# Mutating an antibody Fv against mitochondrial thioredoxin

The target was mitochondrial thioredoxin from Archelosauria: MAQRLVLRRFLSISPQKLSVPLVSILSKVSAAPCYPRSLVPLTQITVPASIRTFSTTPVCRATFNIQDGSDFQDRVVNSQKPVVVDFHAQWCGPCKILGPRLEKMVAKQQGKVLMAKVDIDDHTDLAIEYEVSAVPTVLAMKNGDVVDKFVGIKDEDQLEAFLKKLIGA

The starting Fv, with its heavy chain (HC) and light chain (LC) each numbered sequentially: VH: QVQLVESGPGLVQPSQSLSITCTVSGFSLEIWAVHWVRQSPGKGLEWLGVILYDGKTKYNAAFISRLSITKDNSKSQVFFKMNSLQPNDTAVYYCDRDGYYGTELEYWGQGTLVTVSA VL: DVLMTQSPLSLPVSLGDQASISCRSSQTLNKGIPFGSLEWYLQKPGQSPKLLIYKFSNRAYGVPDRFSGSGSGTDFTLKISRVEAEDLGVYYCFQSTYFPPTFGGGTKLEIK

Structure prediction before any mutation:
């Protein structure tokens, strides 16, 4: 936390990041672990020679990194499954422990819950929108609504209880 | 139980260097940052610098030319070194662990008084 | 550096009174600034400072509800609804919105 605050002016998103080439966006689409089939109608897709494949198989990883605001809307807000949202930062020591632990506990739920990871330095707007002022912060989201929240490290028993409550067990 | 204990020399001669060891317990230096703060009659409380979980440091610009913070994770120790001490560096020196909920200095050591003789 | 100015420097009270301590920053700590932060600490005689309030208004673990923090922009206030003997000491505000983090000069809460 202290590093984020003392470095905030230097870690703010710079205008130069807004010039990311469209080719990088297309590459991320082909590498994405989970896209709904209805996002792009097959009859409207002209296959560019540079795209290796369209994956029509939903290869859904339980855990994923948020790329931008539309990614969050599609994969978290509009999700058919409950989602835990892990707000973290590279400078956050406790995040190094919580993140892998939460991923492990989410994986044990066999697809009943998803985990979205949001880097607060890359997505300052999401952190502001959801009133996240500390890291790590985990939100439990269902049907686009925040239904539970915690800050800090939790042990495996606490995380299991948190996830079971979210799933409805 | 989280605890920090500073151990320093007490008395330092002018122009000499200061070394303080902060011994921590109840938490891991591989997870938590440790800050250094001093308290003097002339300038009150001053934030000096921080060492992060990964060993990166950040120093107050007023001290950066003479301050070095290092650590040994396996010994649960943080090392504070400041060169070229003068009488106005006389203060109580603290090590602190941060918290989850902001930039709060949640846990403080008892402090160690360092006197620089005139 | 951001200057943190506390007033009053000394605040004499009777036990049971309400107390109000002011902290003013030379720059806004939260208006238009995401993740701004201001803390309050109490240093009792012979002790290290102890966290009371973090992130402007949140009480630290174990801090009684007679303590409250408020304010925005450049003007911040710590209130104690009913002063008890254990509340006596020096109160410091602390900002870490801007590097380097800086402390106020302190306000001594003492018996009339």
């Amino acid at each position: 936390m202290a590093q984020r605050l003392v470095l905030r002016r230097f870690l703010s998103i710079s205008p130069q990041k807004l010039s990311v080439p469209l080719v990088s966006i297309l590459s991320k689409v082909s590498a994405a672990p989970c896209y709904p089939r209805s996002l792009v109608p097959l009859t409207q897709i002209t296959v560019p020679a540079s795209i290796r494949t369209f994956s029509t198989t939903p290869v859904c990883r339980a855990t994923f990194n948020i790329q931008d605001g539309s990614d969050f809307q599609d994969r978290v807000v509009n999700s058919q499954k409950p989602v835990v949202v892990d707000f973290h930062a590279q400078w956050c020591g406790p995040c190094k422990i919580l993140g892998p632990r939460l991923e492990k506990m989410v994986a044990k739920q066999q697809g009943k819950v998803l985990m979205a990871k949001v880097d607060i330095d890359d997505h300052t707007d999401l952190a502001i929108e959801y009133e996240v002022s500390a890291v790590p912060t985990v939100l439990a989201m269902k049907n686009g609504d925040v239904v539970d929240k915690f800050v800090g490290i939790k042990d495996e028993d606490q995380l299991e209880a948190f996830l079971k409550k979210l799933i409805g067990a | 139980q989280v605890q920090l204990v500073e151990s320093g020399p007490g008395l330092v001669q002018p122009s000499q260097s200061l070394s303080i060891t902060c011994t921590v317990s109840g938490f891991s230096l591989e997870i938590w940052a440790v800050h250094w703060v001093r308290q003097s009659p002339g300038k009150g409380l001053e934030w000096l610098g921080v060492i992060l979980y990964d060993g990166k440091t950040k120093y107050n610009a007023a001290f950066i030319s003479r301050l070095s913070i290092t650590k040994d994770n396996s010994k649960s120790q943080v090392f504070f070194k400041m060169n070229s001490l003068q009488p106005n560096d006389t203060a109580v020196y603290y090590c602190d662990r941060d918290g989850y909920y902001g930039t709060e200095l949640e846990y403080w050591g008892q402090g160690t008084l360092v006197t620089v003789s005139a | 550096d951001v200057l943190m100015t506390q007033s009053p420097l000394s605040l004499p009270v009777s036990l049971g009174d309400q107390a109000s301590i002011s902290c003013r920053s030379s720059q806004t700590l939260n208006k238009g600034i995401p993740f701004g932060s201001l803390e309050w600490y109490l240093q009792k005689p012979g002790q290290s400072p102890k966290l009371l309030i973090y992130k402007f208004s949140n009480r630290a673990y174990g801090v009684p509800d007679r303590f409250s923090g408020s304010g925005s922009g450049t003007d911040f206030t710590l209130k104690i609804s009913r002063v008890e003997a254990e509340d006596l000491g020096v109160y410091y505000c602390f900002q870490s919105t801007y590097f380097p983090p800086t402390f106020g000069g302190g306000t001594k809460l003492e018996i009339k």

All structures and binding effects described here came from computation rather than experiment.

1. The first mutant changed HC Val34 to Ile in CDR-H1, and this was expected to help. Neither side chain made a consistent contact with the target. The pose shifted, however, bringing HC Tyr101 against target Ser133 and LC Phe35 against target Thr124. The slightly larger residue may have acted indirectly, by adjusting how the loops sat. This mutant became the parent sequence.

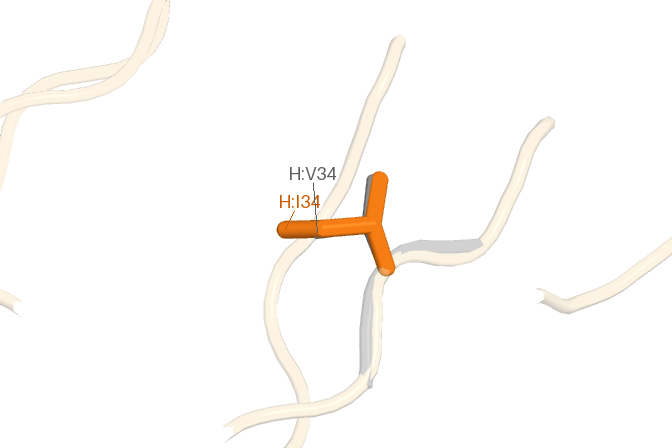
HC Val34 to Ile, with the old binder laid onto the new pose, the old side chain gray and the new one orange; target residues, blue in other close-ups, are too distant to be drawn. Throughout, dashed lines are the polar contacts of just the one model drawn; some don't hold up in repeat predictions, and the text doesn't count them.

2. Changing LC Gly32 to Leu in CDR-L1 left the prediction about the same. Glycine had no lasting contact, and leucine only grazed target Ile128. Meanwhile the pose moved and LC Phe35 lost its packing against target Ala127, so any small gain may have been offset. The parent sequence was kept.

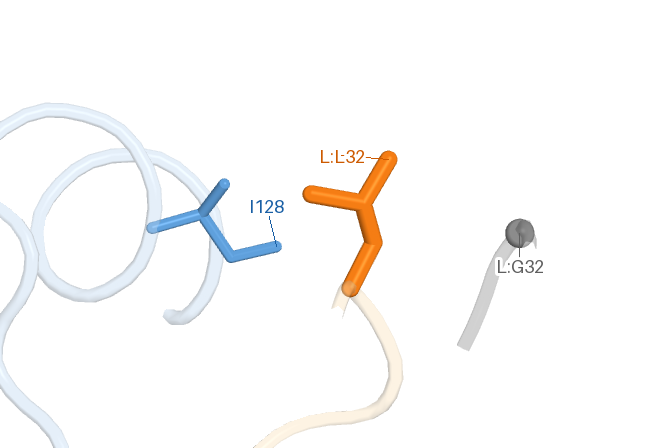
LC Gly32 to Leu beside target Ile128, with the old binder laid onto the new pose.

3. With HC Tyr53 to Asn in CDR-H2, the Fv was far less likely to bind, by the model. The tyrosine had hydrogen-bonded to the backbone of target Gln90 and lain against Trp91, Cys92, Gly93 and Lys96. The mutant could not be placed reliably on the target and was dropped. Asparagine can form hydrogen bonds too, but it probably lacked the reach and broad surface to cover this stretch.

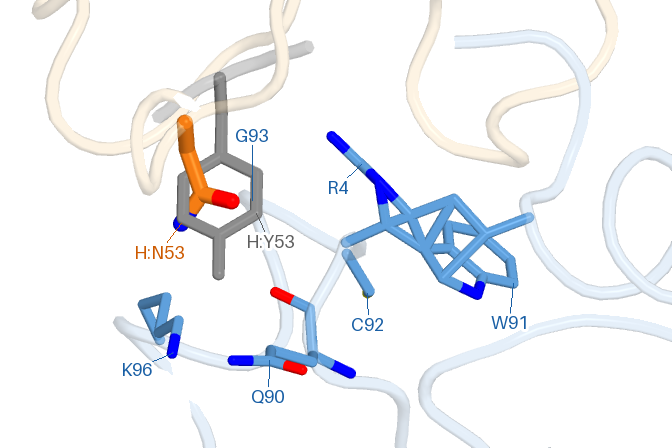
HC Tyr53 to Asn, with target Gln90, Trp91, Cys92, Gly93 and Lys96.

4. HC Thr103 to Asp, in CDR-H3, was expected to hurt badly. Threonine had only brushed target Phe10, yet the mutant had no convincing pose and was set aside. Losing so light a contact hardly explains the result. One possibility is that a charged carboxylate, which is costly to strip of water, suited these hydrophobic surroundings poorly.

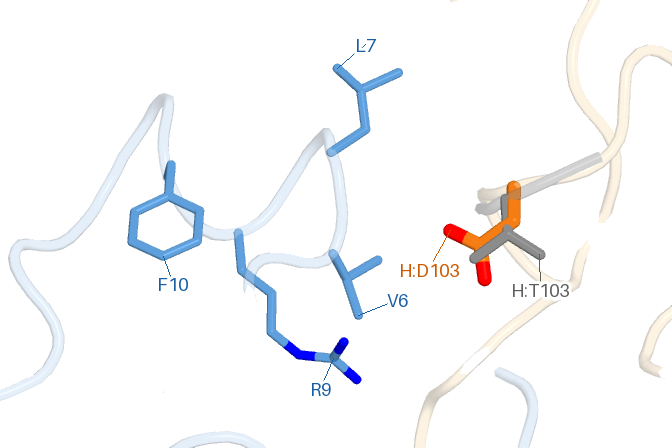
HC Thr103 to Asp, with target Val6, Leu7, Arg9 and Phe10.

5. This mutant combined LC Gly32 to Trp in CDR-L1 with LC Phe99 to Tyr and LC Pro101 to Tyr in CDR-L3, and it was far inferior by the score. In the parent sequence, LC Phe99 and Pro101 lightly touched target Phe10, while LC Gly32 had no regular partner. No dependable pose emerged, and the mutant was discarded. Every mutation added bulk, so crowding was plausible, but no single one could be blamed.

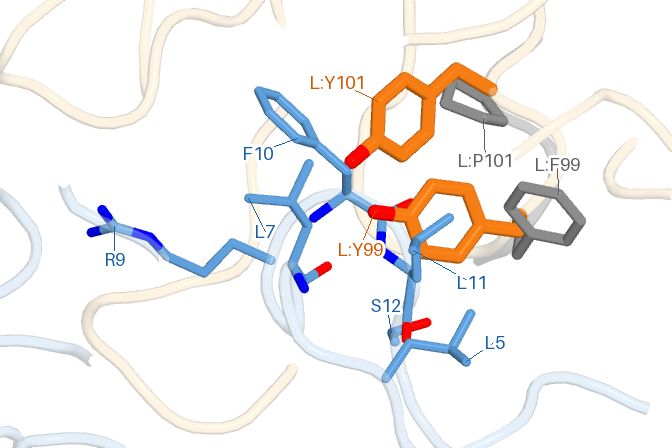
LC Phe99 to Tyr and LC Pro101 to Tyr, laid onto the earlier pose, with target Leu7, Arg9, Phe10 and Leu11.

6. HC Gly102 to Phe, in CDR-H3, made the Fv more likely to bind, by the model. Where glycine had skimmed target Phe10 and Trp91, phenylalanine packed against Trp91, suggesting that the ring supplied missing nonpolar surface. The pose also adjusted, adding packing between HC Val50 and target Phe10, HC Tyr100 and target Ile153, and LC Phe99 and target Arg9. The mutation joined HC Ile34 in the parent sequence.

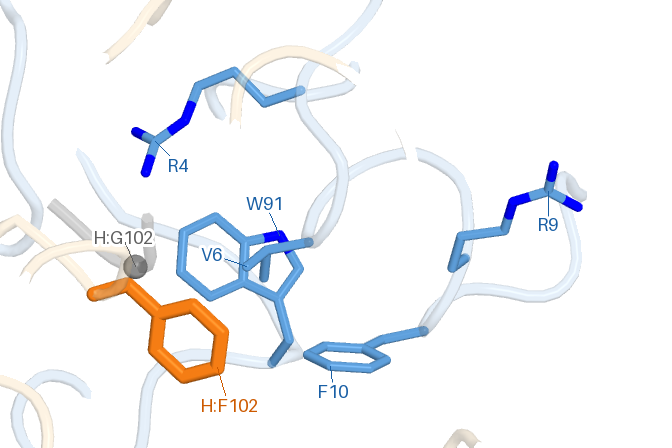
HC Gly102 to Phe, with target Arg9, Phe10 and Trp91.

7. Next door, HC Tyr101 to Asn was inferior by the score. Tyrosine had rested on target Ser133 and Ala134, whereas asparagine only just reached Ser133. In the altered pose, HC Val50 also came away from target Phe10. The large ring apparently covered this target loop better than a short amide did, and it was retained.

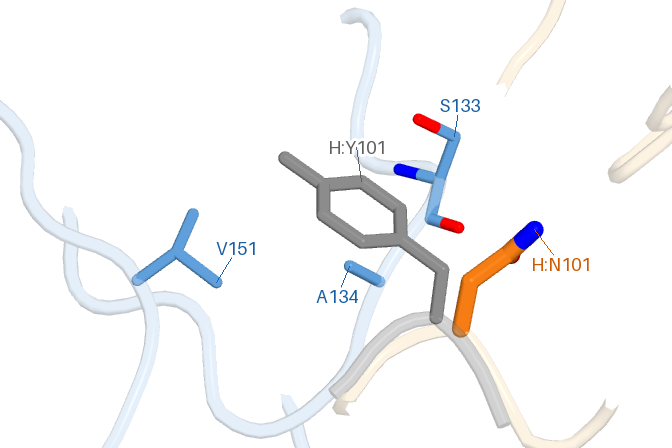
HC Tyr101 to Asn, with target Ser133, Ala134 and Val151.

8. HC Tyr53 to Asn came up again, now alongside HC Phe102, and was expected to hurt severely. Tyrosine still made its hydrogen bond to target Gln90 and its packing around Trp91, and without it no trustworthy pose was found. The added ring at HC 102 evidently could not compensate, although it also contacted target Trp91. The parent sequence stood.

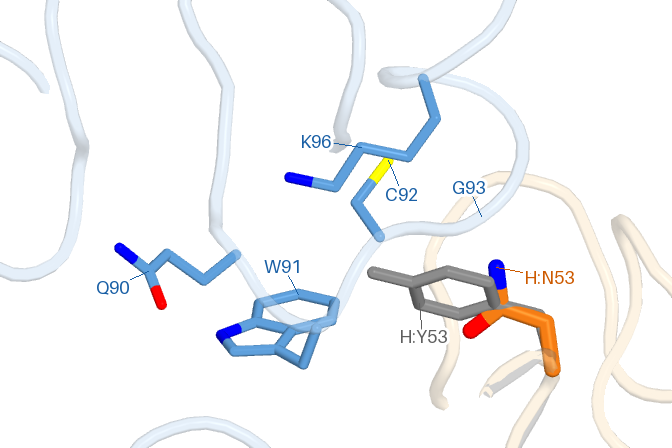
HC Tyr53 to Asn, laid onto the earlier pose, with target Gln90, Trp91, Cys92, Gly93 and Lys96.

9. Together, HC Tyr53 to His, HC Tyr100 to Leu and LC Phe35 to Leu made binding much less likely, by the model. HC His53 kept target Trp91 and Gly93 but lost Cys92, Lys96 and the hydrogen bond to Gln90. In CDR-H3, HC Tyr100 had packed against target Pro94, Pro136 and Val151 through Ile153, with hydrogen bonds to the backbones of Val135 and Ile153; leucine kept only Gly152. In CDR-L1, LC Phe35 had contacted target Leu7, Ile120, Ala127 and Ser133; leucine kept only Ser133. The pose shifted too, separating HC Val50 from target Phe10. Smaller side chains seemed to cover too little at each site, though their shares of the loss could not be separated. None was kept.

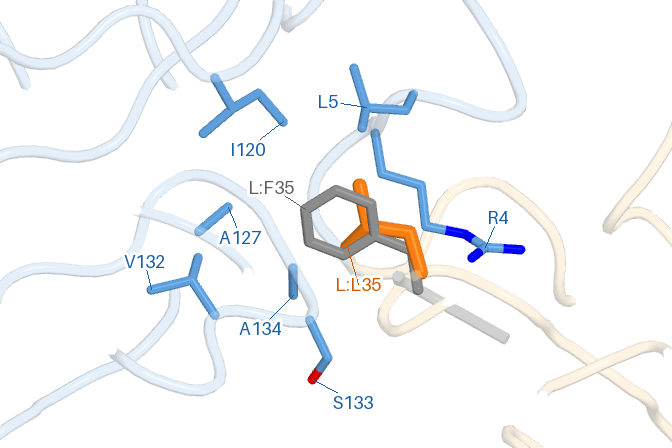
LC Phe35 to Leu, with target Ile120, Ala127, Val132, Ser133 and Ala134.

10. By the score, HC Thr103 to Pro was roughly level with the parent sequence, which stayed in place. Neither residue consistently touched the target, although HC Val50 and Lys58 both lost their packing against target Phe10. Proline was tolerated where aspartate earlier was not, which fits the idea that charge had been the problem.

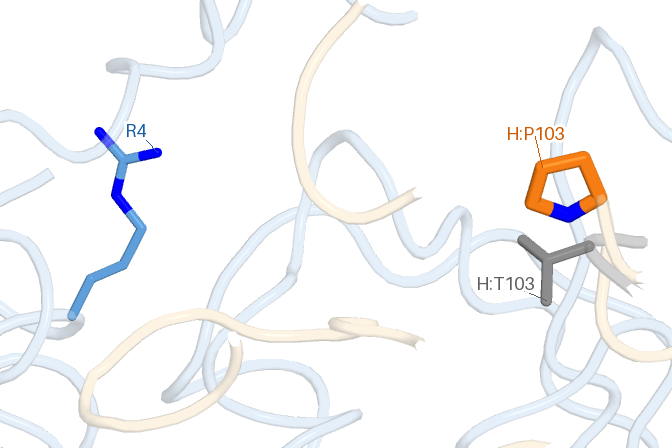
HC Thr103 to Pro, with target Arg4.

11. The combination of HC Thr103 to Pro, LC Gly32 to Leu and LC Thr97 to Leu was superior by the score. In a shifted pose, HC Pro103 now packed against target Phe10, and LC Leu32 grazed target Ile128. In CDR-L3, LC Leu97 gave up threonine's faint contacts with target Arg4 and Leu5. LC Pro34 took over target Ala127 from LC Phe35, which gained target Ala134 and Val135. Packing was lost between HC Val50 and target Phe10, and between HC Tyr100 and target Ile153. The first two mutations had each been neutral alone, but LC Leu97 was never tried separately, so the gain could only be credited to the set. All three entered the parent sequence.

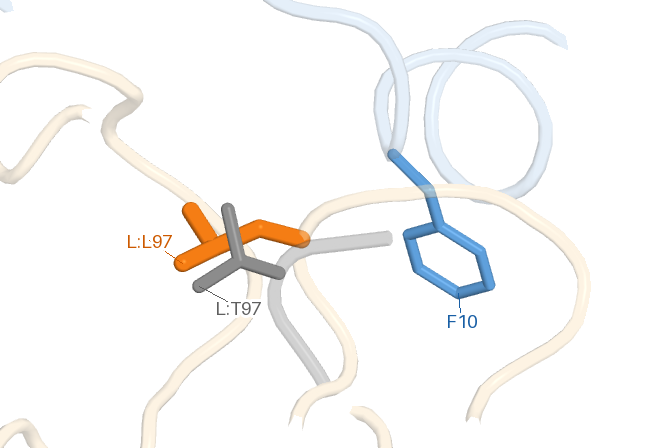
LC Thr97 to Leu, with target Phe10.

12. In CDR-L1, LC Pro34 to Ile was expected to hurt. Proline had sat against Ala127 and Ile128 on a target helix, while isoleucine met Thr124 and Ile128. The pose moved, and LC Lys55 lost target Ser133. Both residues are nonpolar, so proline's compact shape or its restraint on the backbone may have mattered. Proline stayed.

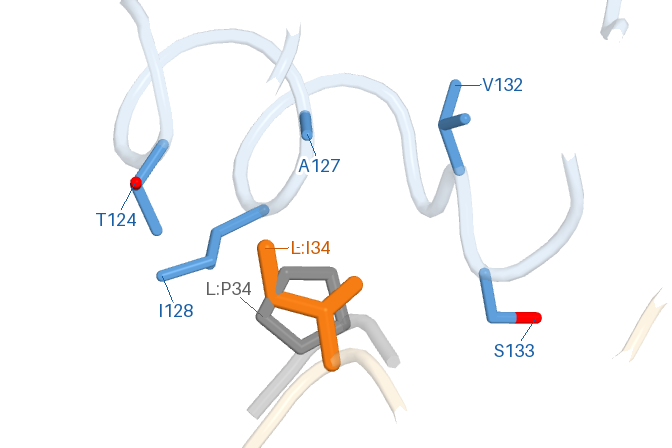
LC Pro34 to Ile, with target Thr124, Ala127, Ile128 and Ser133.

13. A mutant carrying LC Ser96 to Met in CDR-L3 was far less likely to bind, by the model. Serine had no persistent target contact and the mutant gave no reliable pose, so the contacts did not explain the result. The longer side chain might have disturbed packing within the Fv. It was not carried forward.

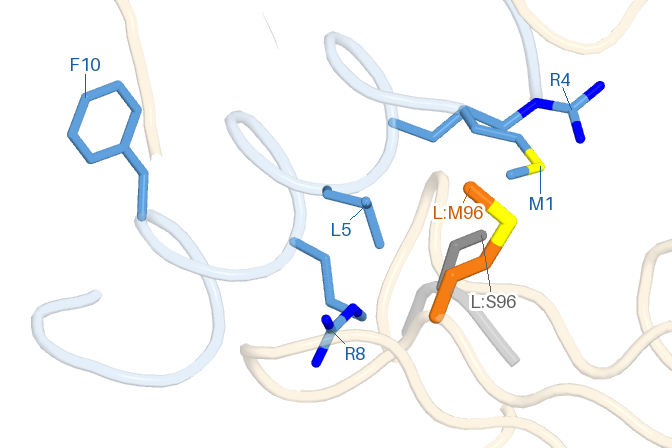
LC Ser96 to Met, with target Met1, Arg4, Leu5, Arg8 and Phe10.

14. HC Ile31 to Asp, HC Tyr100 to Ser and LC Tyr98 to Asn, made together, were greatly inferior by the score. In CDR-H1, HC Ile31 had packed against target Pro94 and Ile97, while HC Tyr100 had bridged target Pro94, Pro136, Val151 and Gly152. LC Tyr98, in CDR-L3, had no stable contact. The mutant could not be positioned with confidence and was rejected. Putting small polar or charged residues against a largely nonpolar patch was a likely cause, though no mutation was isolated.

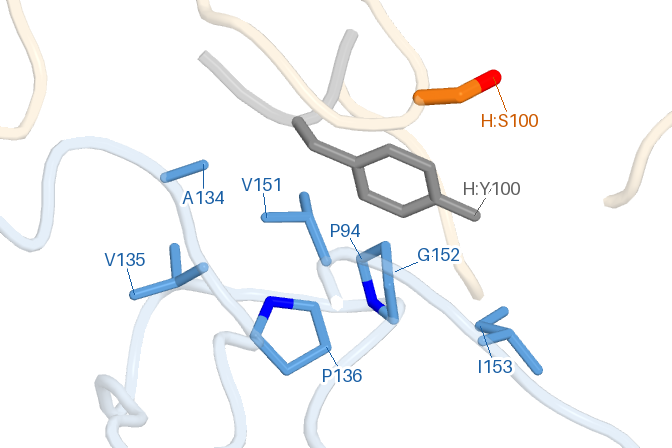
HC Tyr100 to Ser, laid onto the earlier pose, with target Pro94, Val135, Pro136, Val151, Gly152 and Ile153.

The best design was mutant 11, carrying HC Val34 to Ile, HC Gly102 to Phe, HC Thr103 to Pro, LC Gly32 to Leu and LC Thr97 to Leu. It was far superior to the starting Fv by the score, and its interface was predicted with moderate confidence.

Its sequence: VH: QVQLVESGPGLVQPSQSLSITCTVSGFSLEIWAIHWVRQSPGKGLEWLGVILYDGKTKYNAAFISRLSITKDNSKSQVFFKMNSLQPNDTAVYYCDRDGYYFPELEYWGQGTLVTVSA VL: DVLMTQSPLSLPVSLGDQASISCRSSQTLNKLIPFGSLEWYLQKPGQSPKLLIYKFSNRAYGVPDRFSGSGSGTDFTLKISRVEAEDLGVYYCFQSLYFPPTFGGGTKLEIK

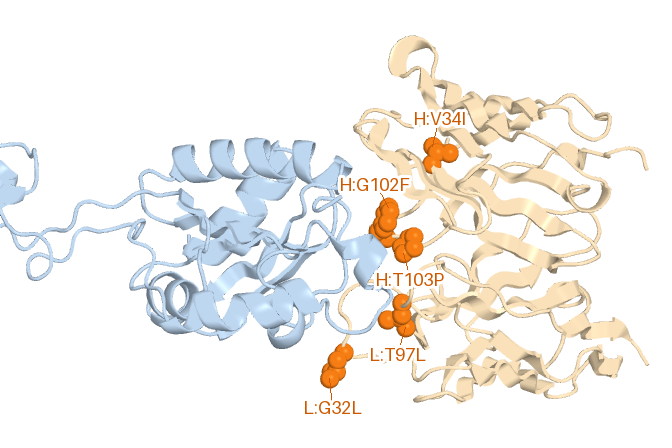
The whole final complex, with the target pale blue, the binder pale orange and side chains that differ from the start as orange spheres.

Against this target, the predictions favored aromatic side chains spread across its loops. The clearest cases were HC Tyr53, packing around target Trp91 and hydrogen-bonding to the Gln90 backbone; HC Phe102, also on target Trp91; and HC Tyr101, on target Ser133 and Ala134. HC Tyr100, near target Pro94 and Pro136, and LC Phe35, along target Val132 to Val135, also made broad contacts, although they were only mutated in combinations.

Around these rings, the favored design used mostly nonpolar residues. HC Ile31 and Trp32 met target Pro94, LC Pro34 met target Ala127 and Ile128, and HC Pro103, LC Phe99 and LC Pro101 gathered around target Phe10. The predictions argued against shrinking the interface aromatics, placing aspartate at HC 103, swapping LC Pro34 for isoleucine, or enlarging LC 32, 99 and 101 together. Positions without direct contacts mattered as well: the model preferred isoleucine to valine at HC 34, and serine to methionine at LC 96.